# Reading a minibinder's interface with YfeD, edit by edit

A tyrosine sits in a loop of YfeD, an uncharacterized protein from Escherichia coli, offering a broad ring for a binder to lean on. Our starting design, an 80-residue minibinder, meets it with a leucine, a proline and a tyrosine of its own. All structures and changes in binding here come from computation, not experiment.

Target sequence: MKRLRNKMTTEELAECLGVAKQTVNRWIREKGWKTEKFPGVKGGRARLILVDTQVCEFIQNTPAFHNTPMLMEAEERIAEYAPGARAPAYRQIINAIDNMTDIEQEKVAQFLSREGIRNFLARLDIDESA

Starting binder: SYEAKFRKLYEKAMKIPDGEPTLYLPRVTVDGKSMLGIAEVTREGNDIFVTIYNENDKVIQFIVFIDGKRVLNLLLKVSQ

Predicted starting complex, target first:
């Protein structure tokens, strides 16, 4: 599952938008999209695309991403936030873990192996009283 | 109004910690039918990135705010 983020690789953005990587590479080149070096990758020349105003407006104005014209239907699918509603807790936890580094995941796994889930929850001040 | 809804979304999202995705269950309207979606929201300073999924893990909407201005509201077809 690929969420849209402020910094994304070519592959991640391509998967997110449902296009080929070479299409995104062409856009970077032709539109002059900003990129940063991909940190922590040994020997890699991978770059992170900065998903800024220029990129977002390009995507917004690209009809192929809308299965309907961009201005047609107005805003029928505007998301409404329901402040009492929550995502399934499992998905919330998994998504948070997926955003941790490998080292962070390792350290959490080590803590859980040594201290157990109850101590983990206690450290976070989590109990059943809420 | 639609603009009030996006402003409320932005204000709520500005309360989450930087760089940590948070999940919400927004009520969304798809093809005239109301349903619960799953929204992953990430804050990066004054920038907010929202990805909304349906119950089948398909992305149905992207919303992005940069410096408090909504710069993306992409509605994806989900009828197939």
């Amino acid at each position: 599952m690929k969420r849209l983020r402020n910094k994304m690789t070519t592959e991640e953005l391509a998967e997110c938008l449902g296009v080929a990587k070479q299409t995104v590479n062409r856009w970077i080149r032709e539109k002059g999209w900003k990129t940063e070096k991909f940190p922590g990758v040994k020997g890699g020349r991978a770059r992170l695309i900065l998903v800024d105003t220029q990129v977002c407006e390009f995507i917004q104005n690209t009809p192929a991403f809308h299965n309907t014209p961009m201005l047609m239907e107005a805003e029928e699918r505007i998301a409404e936030y329901a402040p009492g509603a929550r995502a399934p807790a499992y998905r919330q936890i998994i998504n948070a873990i997926d955003n941790m580094t490998d080292i962070e995941q390792e350290k959490v796994a080590q803590f859980l192996s040594r201290e157990g889930i109850r101590n983990f929850l206690a450290r976070l001040d989590i109990d059943e009283s809420a | 109004s639609y603009e009030a809804k996006f402003r409320k979304l932005y204000e709520k999202a500005m309360k989450i910690p930087d760089g940590e995705p948070t999940l919400y269950l927004p009520r969304v309207t798809v093809d005239g039918k109301s349903m619960l979606g799953i929204a992953e929201v990430t804050r990066e300073g004054n920038d907010i990135f929202v990805t909304i999924y349906n119950e089948n893990d398909k992305v149905i909407q992207f919303i992005v705010f940069i410096d408090g201005k909504r710069v993306l509201n992409l509605l994806l077809k989900v009828s197939q």

That target residue is Tyr81, and its binder partners are Leu9, Pro26 and Tyr24. Elsewhere, the binder's strands cover target Leu4, Cys16, Cys56 and Phe65. Each round edits the template, meaning the best binder so far, and is judged against it.

## Round 1: Tyr53Met and Ile66Thr

With Tyr53Met and Ile66Thr, computed binding goes down sharply. In the template, Tyr53 on strand 3 rests against target Met1, while Ile66 on strand 4 grazes target Val51, Asp52 and Thr53. The variant cannot be placed reliably on the target, so there are no new contacts to read. Losing nonpolar bulk may weaken the sheet or its interface, but neither edit can be singled out.

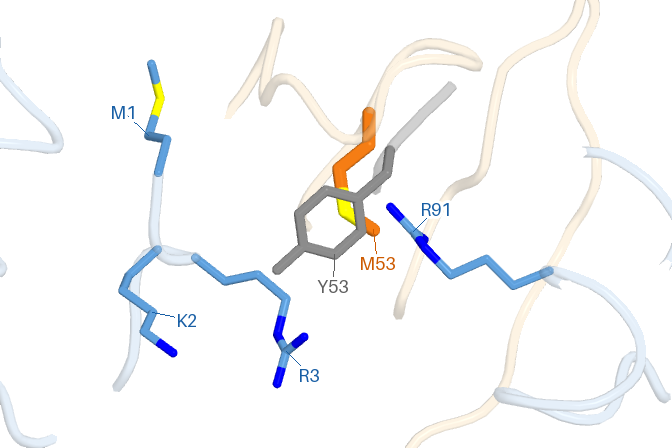
Tyr53Met, with the old side chain in gray, the new one in orange, and target Met1, Lys2, Arg3 and Arg91 in blue. Here and below, any dashes link polar atoms that lie close in one sampled model; a bond that most other predictions lack is treated as absent in the text.

## Round 2: Glu40Arg and Leu75Ile

Glu40Arg and Leu75Ile leave computed binding about level, and the template stays. On strand 2, Arg40 brings a like charge close to target Arg3 but hydrogen-bonds to target Asn99 and the Asn95 backbone. On strand 5, Ile75 keeps leucine's contact with target Arg77, adding target Glu76 and a backbone hydrogen bond with Asn67. Gains and repulsion may cancel in the shifted pose.

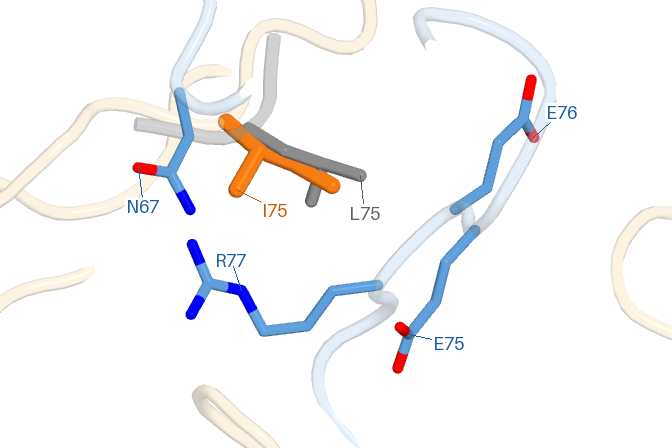
Leu75Ile beside target Asn67, Glu75, Glu76 and Arg77.

## Round 3: Ile60Val

Computed binding goes up slightly with Ile60Val, which enters the template. On strand 4, isoleucine has no steady target contact, and valine, one carbon smaller, only brushes target Arg77. The benefit may be indirect: the binder shifts, bringing its Tyr24 against target Pro83 and its Leu75 against target Leu71.

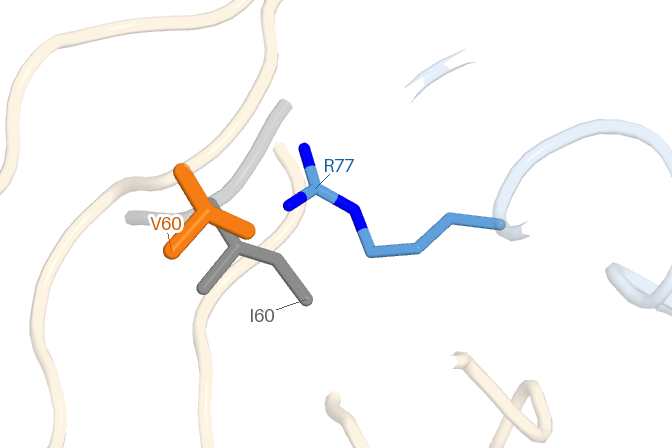
Ile60Val with target Arg77.

## Round 4: Tyr2Asp and Lys12Leu

Tyr2Asp and Lys12Leu, both in helix 1, send computed binding down and are set aside. Binder Tyr2 lies against target Glu75, whereas aspartate scarcely reaches target Leu71. Position 12 trades a glancing contact with target Pro83 for packing on target Ile78, and both contacts gained in round 3 disappear as the pose moves. Replacing a ring with a negative charge near a glutamate is a plausible cost, though the pair does not isolate it.

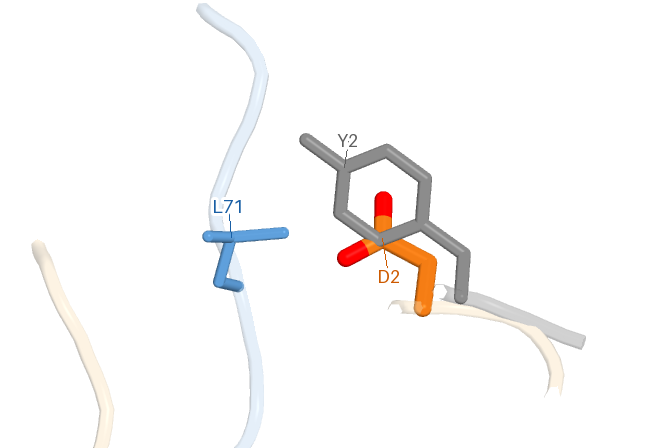
Tyr2Asp near target Leu71, with the old binder laid onto the new pose.

## Round 5: Lys5Ala, Leu23Phe, Thr29Arg and Phe62Tyr

Together, Lys5Ala, Leu23Phe, Thr29Arg and Phe62Tyr take computed binding up, and all four carry forward. On strand 4, Tyr62 preserves phenylalanine's packing against target Leu4 and Cys16 and adds a hydrogen bond to the target's Lys2 backbone. Tyrosine often suits such places, where a greasy patch borders exposed backbone.

In a binder loop, Arg29 forms a salt bridge with target Glu73, which threonine only skims. Binder Phe23 meets target Tyr90 in place of Pro88 and Arg91, and binder Ala5 loosens the contact with target Ala79. Any of these could contribute.

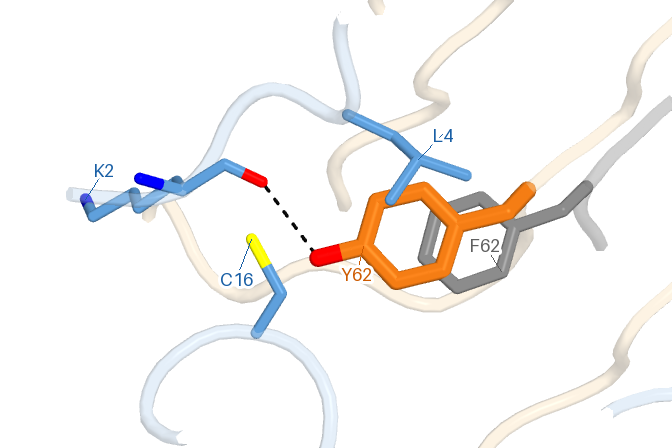
Phe62Tyr among target Lys2, Leu4 and Cys16.

## Round 6: Lys12Leu and Val28Asp

Pairing Lys12Leu with Val28Asp moves computed binding up, giving a new template. Binder Leu12 settles on target Pro83, a nonpolar ring that lysine hardly reaches. Binder Asp28 lies against target Glu80, where valine has no lasting partner. Two acids would normally repel, so that contact does not explain the gain.

The accompanying shift may matter more. Binder Arg29 loses its salt bridge, but binder Phe23 and Leu25 now pair their backbones with target Ala87 and Ala85. Notice that Lys12Leu also appears in round 4, with a different partner and template and the opposite result.

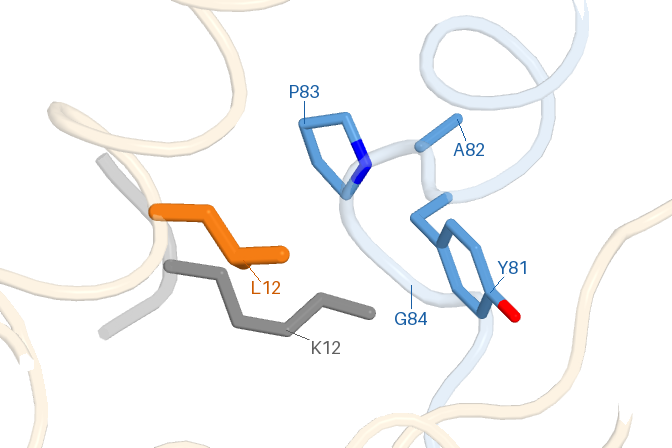
Lys12Leu alongside target Tyr81, Ala82, Pro83 and Gly84.

## Round 7: Pro26Val, Asp28Val, Ser34Thr and Asp57Asn

Four loop edits, Pro26Val, Asp28Val, Ser34Thr and Asp57Asn, bring computed binding down, and none is kept. Binder position 26 leaves target Tyr81, and position 28 moves from target Glu80 to Arg77. Positions 34 and 57 make faint contacts at most, before or after. The backbone bond to target Ala87 also goes. Proline restricts a backbone and aspartate often supports turns, so the edits may disturb a useful loop shape.

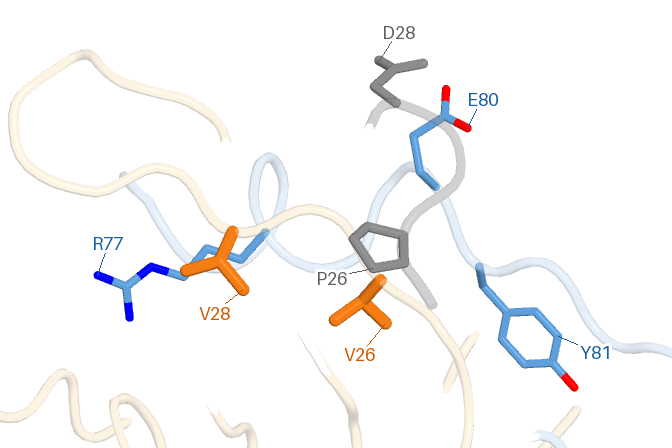
Pro26Val and Asp28Val with target Arg77, Glu80 and Tyr81.

## Round 8: Phe6Lys and Val30Leu

Computed binding probably goes down with Phe6Lys and Val30Leu, so the template stands. Phe6 in helix 1 covers target Glu75 and Ile78, while lysine finds no stable contact. Binder Leu30 reaches target Ala85, which valine does not. If the decline is real, that small addition may fail to repay the loss of an aromatic ring on a nonpolar side chain.

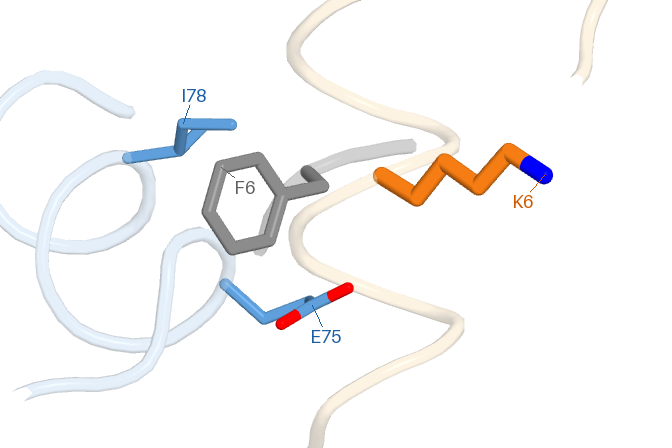
Phe6Lys with target Glu75 and Ile78.

## Round 9: Pro26Lys

Pro26Lys makes little difference to computed binding and is not adopted. Lysine retains proline's contact with target Tyr81 and adds target Ala79, although the pose shifts and the backbone bond to target Ala87 is lost. This refines round 7: neither proline nor that bond seems essential. Lysine's long carbon chain may serve equally well against the ring.

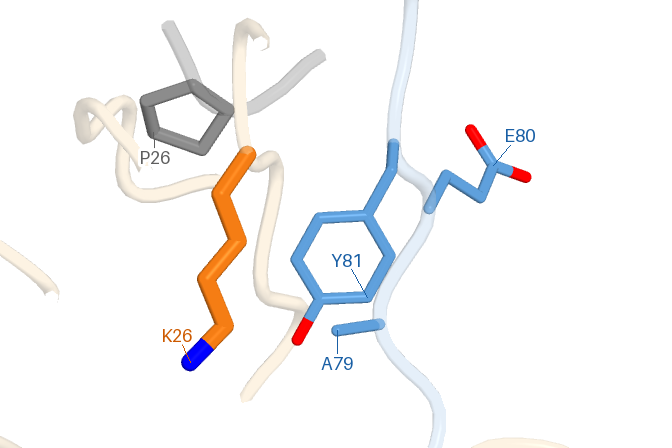
Pro26Lys next to target Ala79, Glu80 and Tyr81.

## Round 10: Ile66Lys

After Ile66Lys, computed binding holds steady and the template is unchanged. Isoleucine grazes target Val51 and Thr53; lysine hydrogen-bonds to target Asn6 and the Val51 backbone and touches Asp52. Losses elsewhere may offset this, including binder Glu40's salt bridge with target Arg3. Position 66 evidently need not be hydrophobic, which hints at Tyr53Met as the trouble in round 1, though threonine remains untested alone.

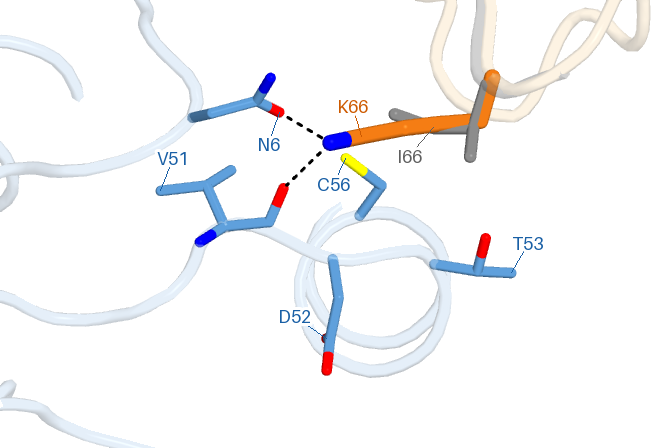
Ile66Lys amid target Asn6, Val51, Asp52, Thr53 and Cys56.

## Round 11: Asp28Val and Glu55Asp

Asp28Val and Glu55Asp drive computed binding far down and are discarded. Binder position 28 leaves target Glu80 for Met72 and Glu73. Binder Asp55, unlike the unengaged glutamate it replaces in a loop, forms a salt bridge with target Arg118 and a backbone hydrogen bond to target Tyr90. Meanwhile, the shift pulls binder Phe6 off target Ile78. Both variants that restore Val28 lose ground, suggesting that aspartate helps set the pose, though neither isolates it.

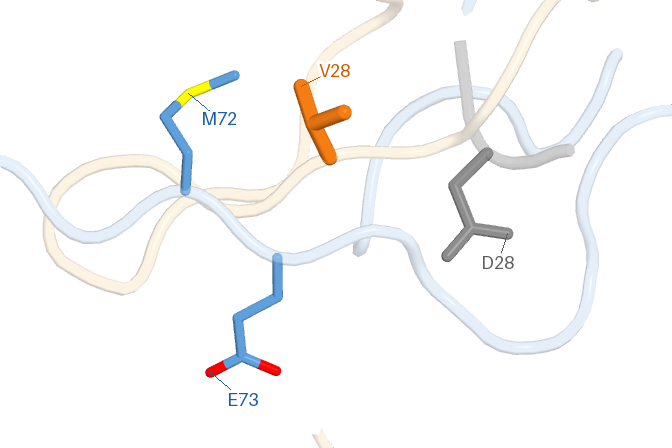
Asp28Val near target Met72 and Glu73, with the old binder overlaid on the new pose.

## Round 12: Gln80Lys

Computed binding is essentially unmoved by Gln80Lys, so glutamine stays. This last binder residue makes a backbone hydrogen bond to target Lys2, whereas lysine has no persistent contact. Chain ends are often mobile, so the bond may be worth little.

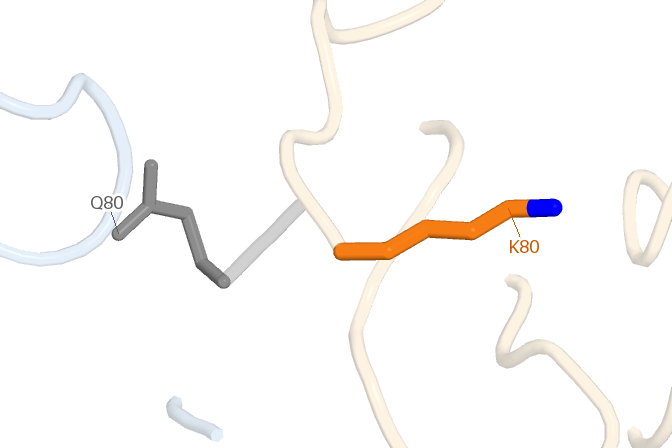
Gln80Lys, with the old binder laid onto the new pose and no target residue close enough to draw.

## Round 13: Leu75Ile and Lys77Arg

With Leu75Ile and Lys77Arg, computed binding stays about the same, and neither carries forward. Both positions keep their backbone pairing, with target Asn67 and Phe65 respectively. Ile75 gives up packing on target Asn67, Met70 and Leu71, while Arg77 adds hydrogen bonds to the target backbone at Ala64 and His66. These changes may balance, or the preserved pairing may matter more than either side chain.

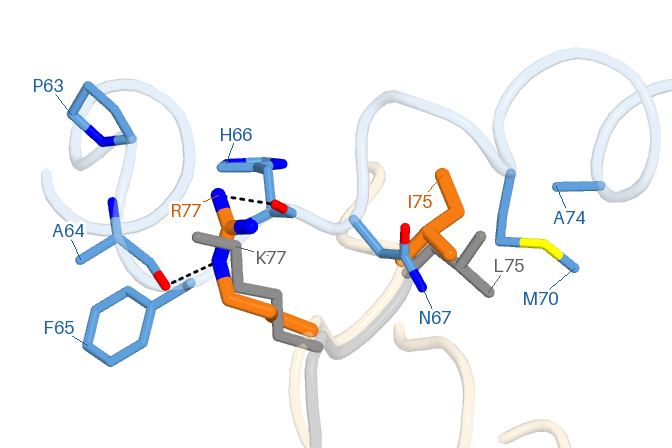
Leu75Ile and Lys77Arg with target residues including Ala64, Phe65, His66, Asn67, Met70 and Ala74.

## Round 14: Thr22Arg and Leu25Arg

Thr22Arg and Leu25Arg produce no clear change in computed binding, and the template remains. Binder Thr22 rests on target Arg86, and binder Leu25 touches target Ala87 while pairing with the Ala85 backbone. Both arginines merely skim this target loop. New packing of binder Phe23 against target Ala87 and Pro88 may compensate.

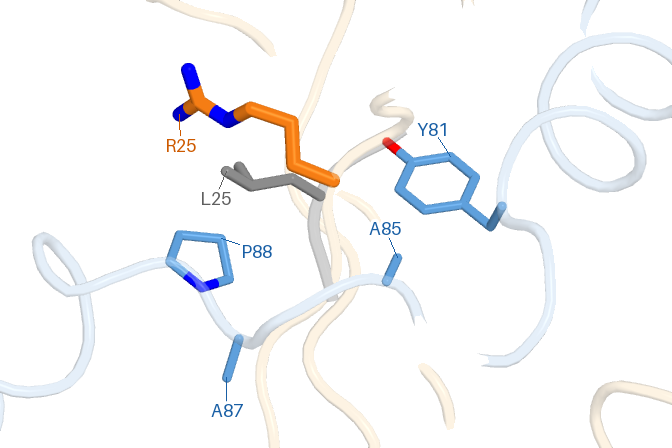
Leu25Arg with target Tyr81, Ala85, Ala87 and Pro88.

## The resulting design

The best design is the template from round 6, carrying Lys5Ala, Lys12Leu, Leu23Phe, Val28Asp, Thr29Arg, Ile60Val and Phe62Tyr. Its computed binding is far above that of the start, and its interface is predicted with moderate confidence.

Final binder: SYEAAFRKLYELAMKIPDGEPTFYLPRDRVDGKSMLGIAEVTREGNDIFVTIYNENDKVVQYIVFIDGKRVLNLLLKVSQ

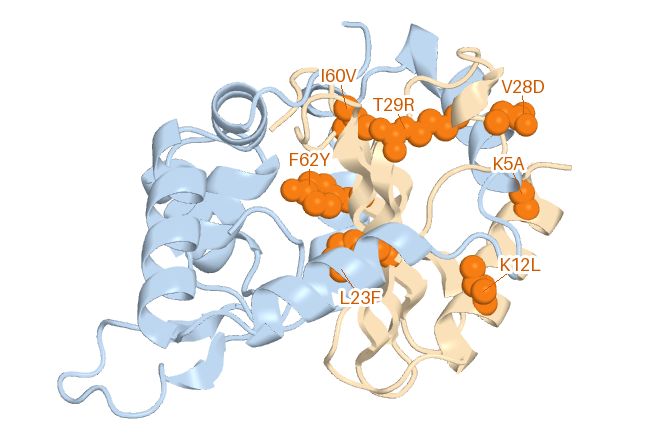
The whole final complex, with the target in pale blue, the binder in pale orange and side chains that differ from the start as orange spheres.

## What YfeD wants from a binder

The predictions favor nonpolar cover for target Ile78, Tyr81 and Pro83. Binder Ala5, Phe6 and Leu9 meet the first, Pro26 and Leu36 the second, and Leu12 the third, with lysine also acceptable at position 26. They also favor binder Tyr2 beside target Glu75, aspartate at binder position 28, and binder Tyr62 against target Leu4 and Cys16, although that evidence comes from combined edits. Valine at position 60 has a slight edge on its own.

Binder Phe49, Val64, Val71, Leu72 and Leu74 supply hydrophobic packing around target Leu4, Cys56 and Phe65, but are never varied. Binder positions 75 and 77 pair with the target backbone and accept similar side chains.

The predictions caution against trading the rings at binder positions 2 and probably 6 for charges, restoring Val28, or combining Tyr53Met with Ile66Thr. They favor preserving the overall fit, since an added hydrogen bond or salt bridge often comes with contacts lost elsewhere.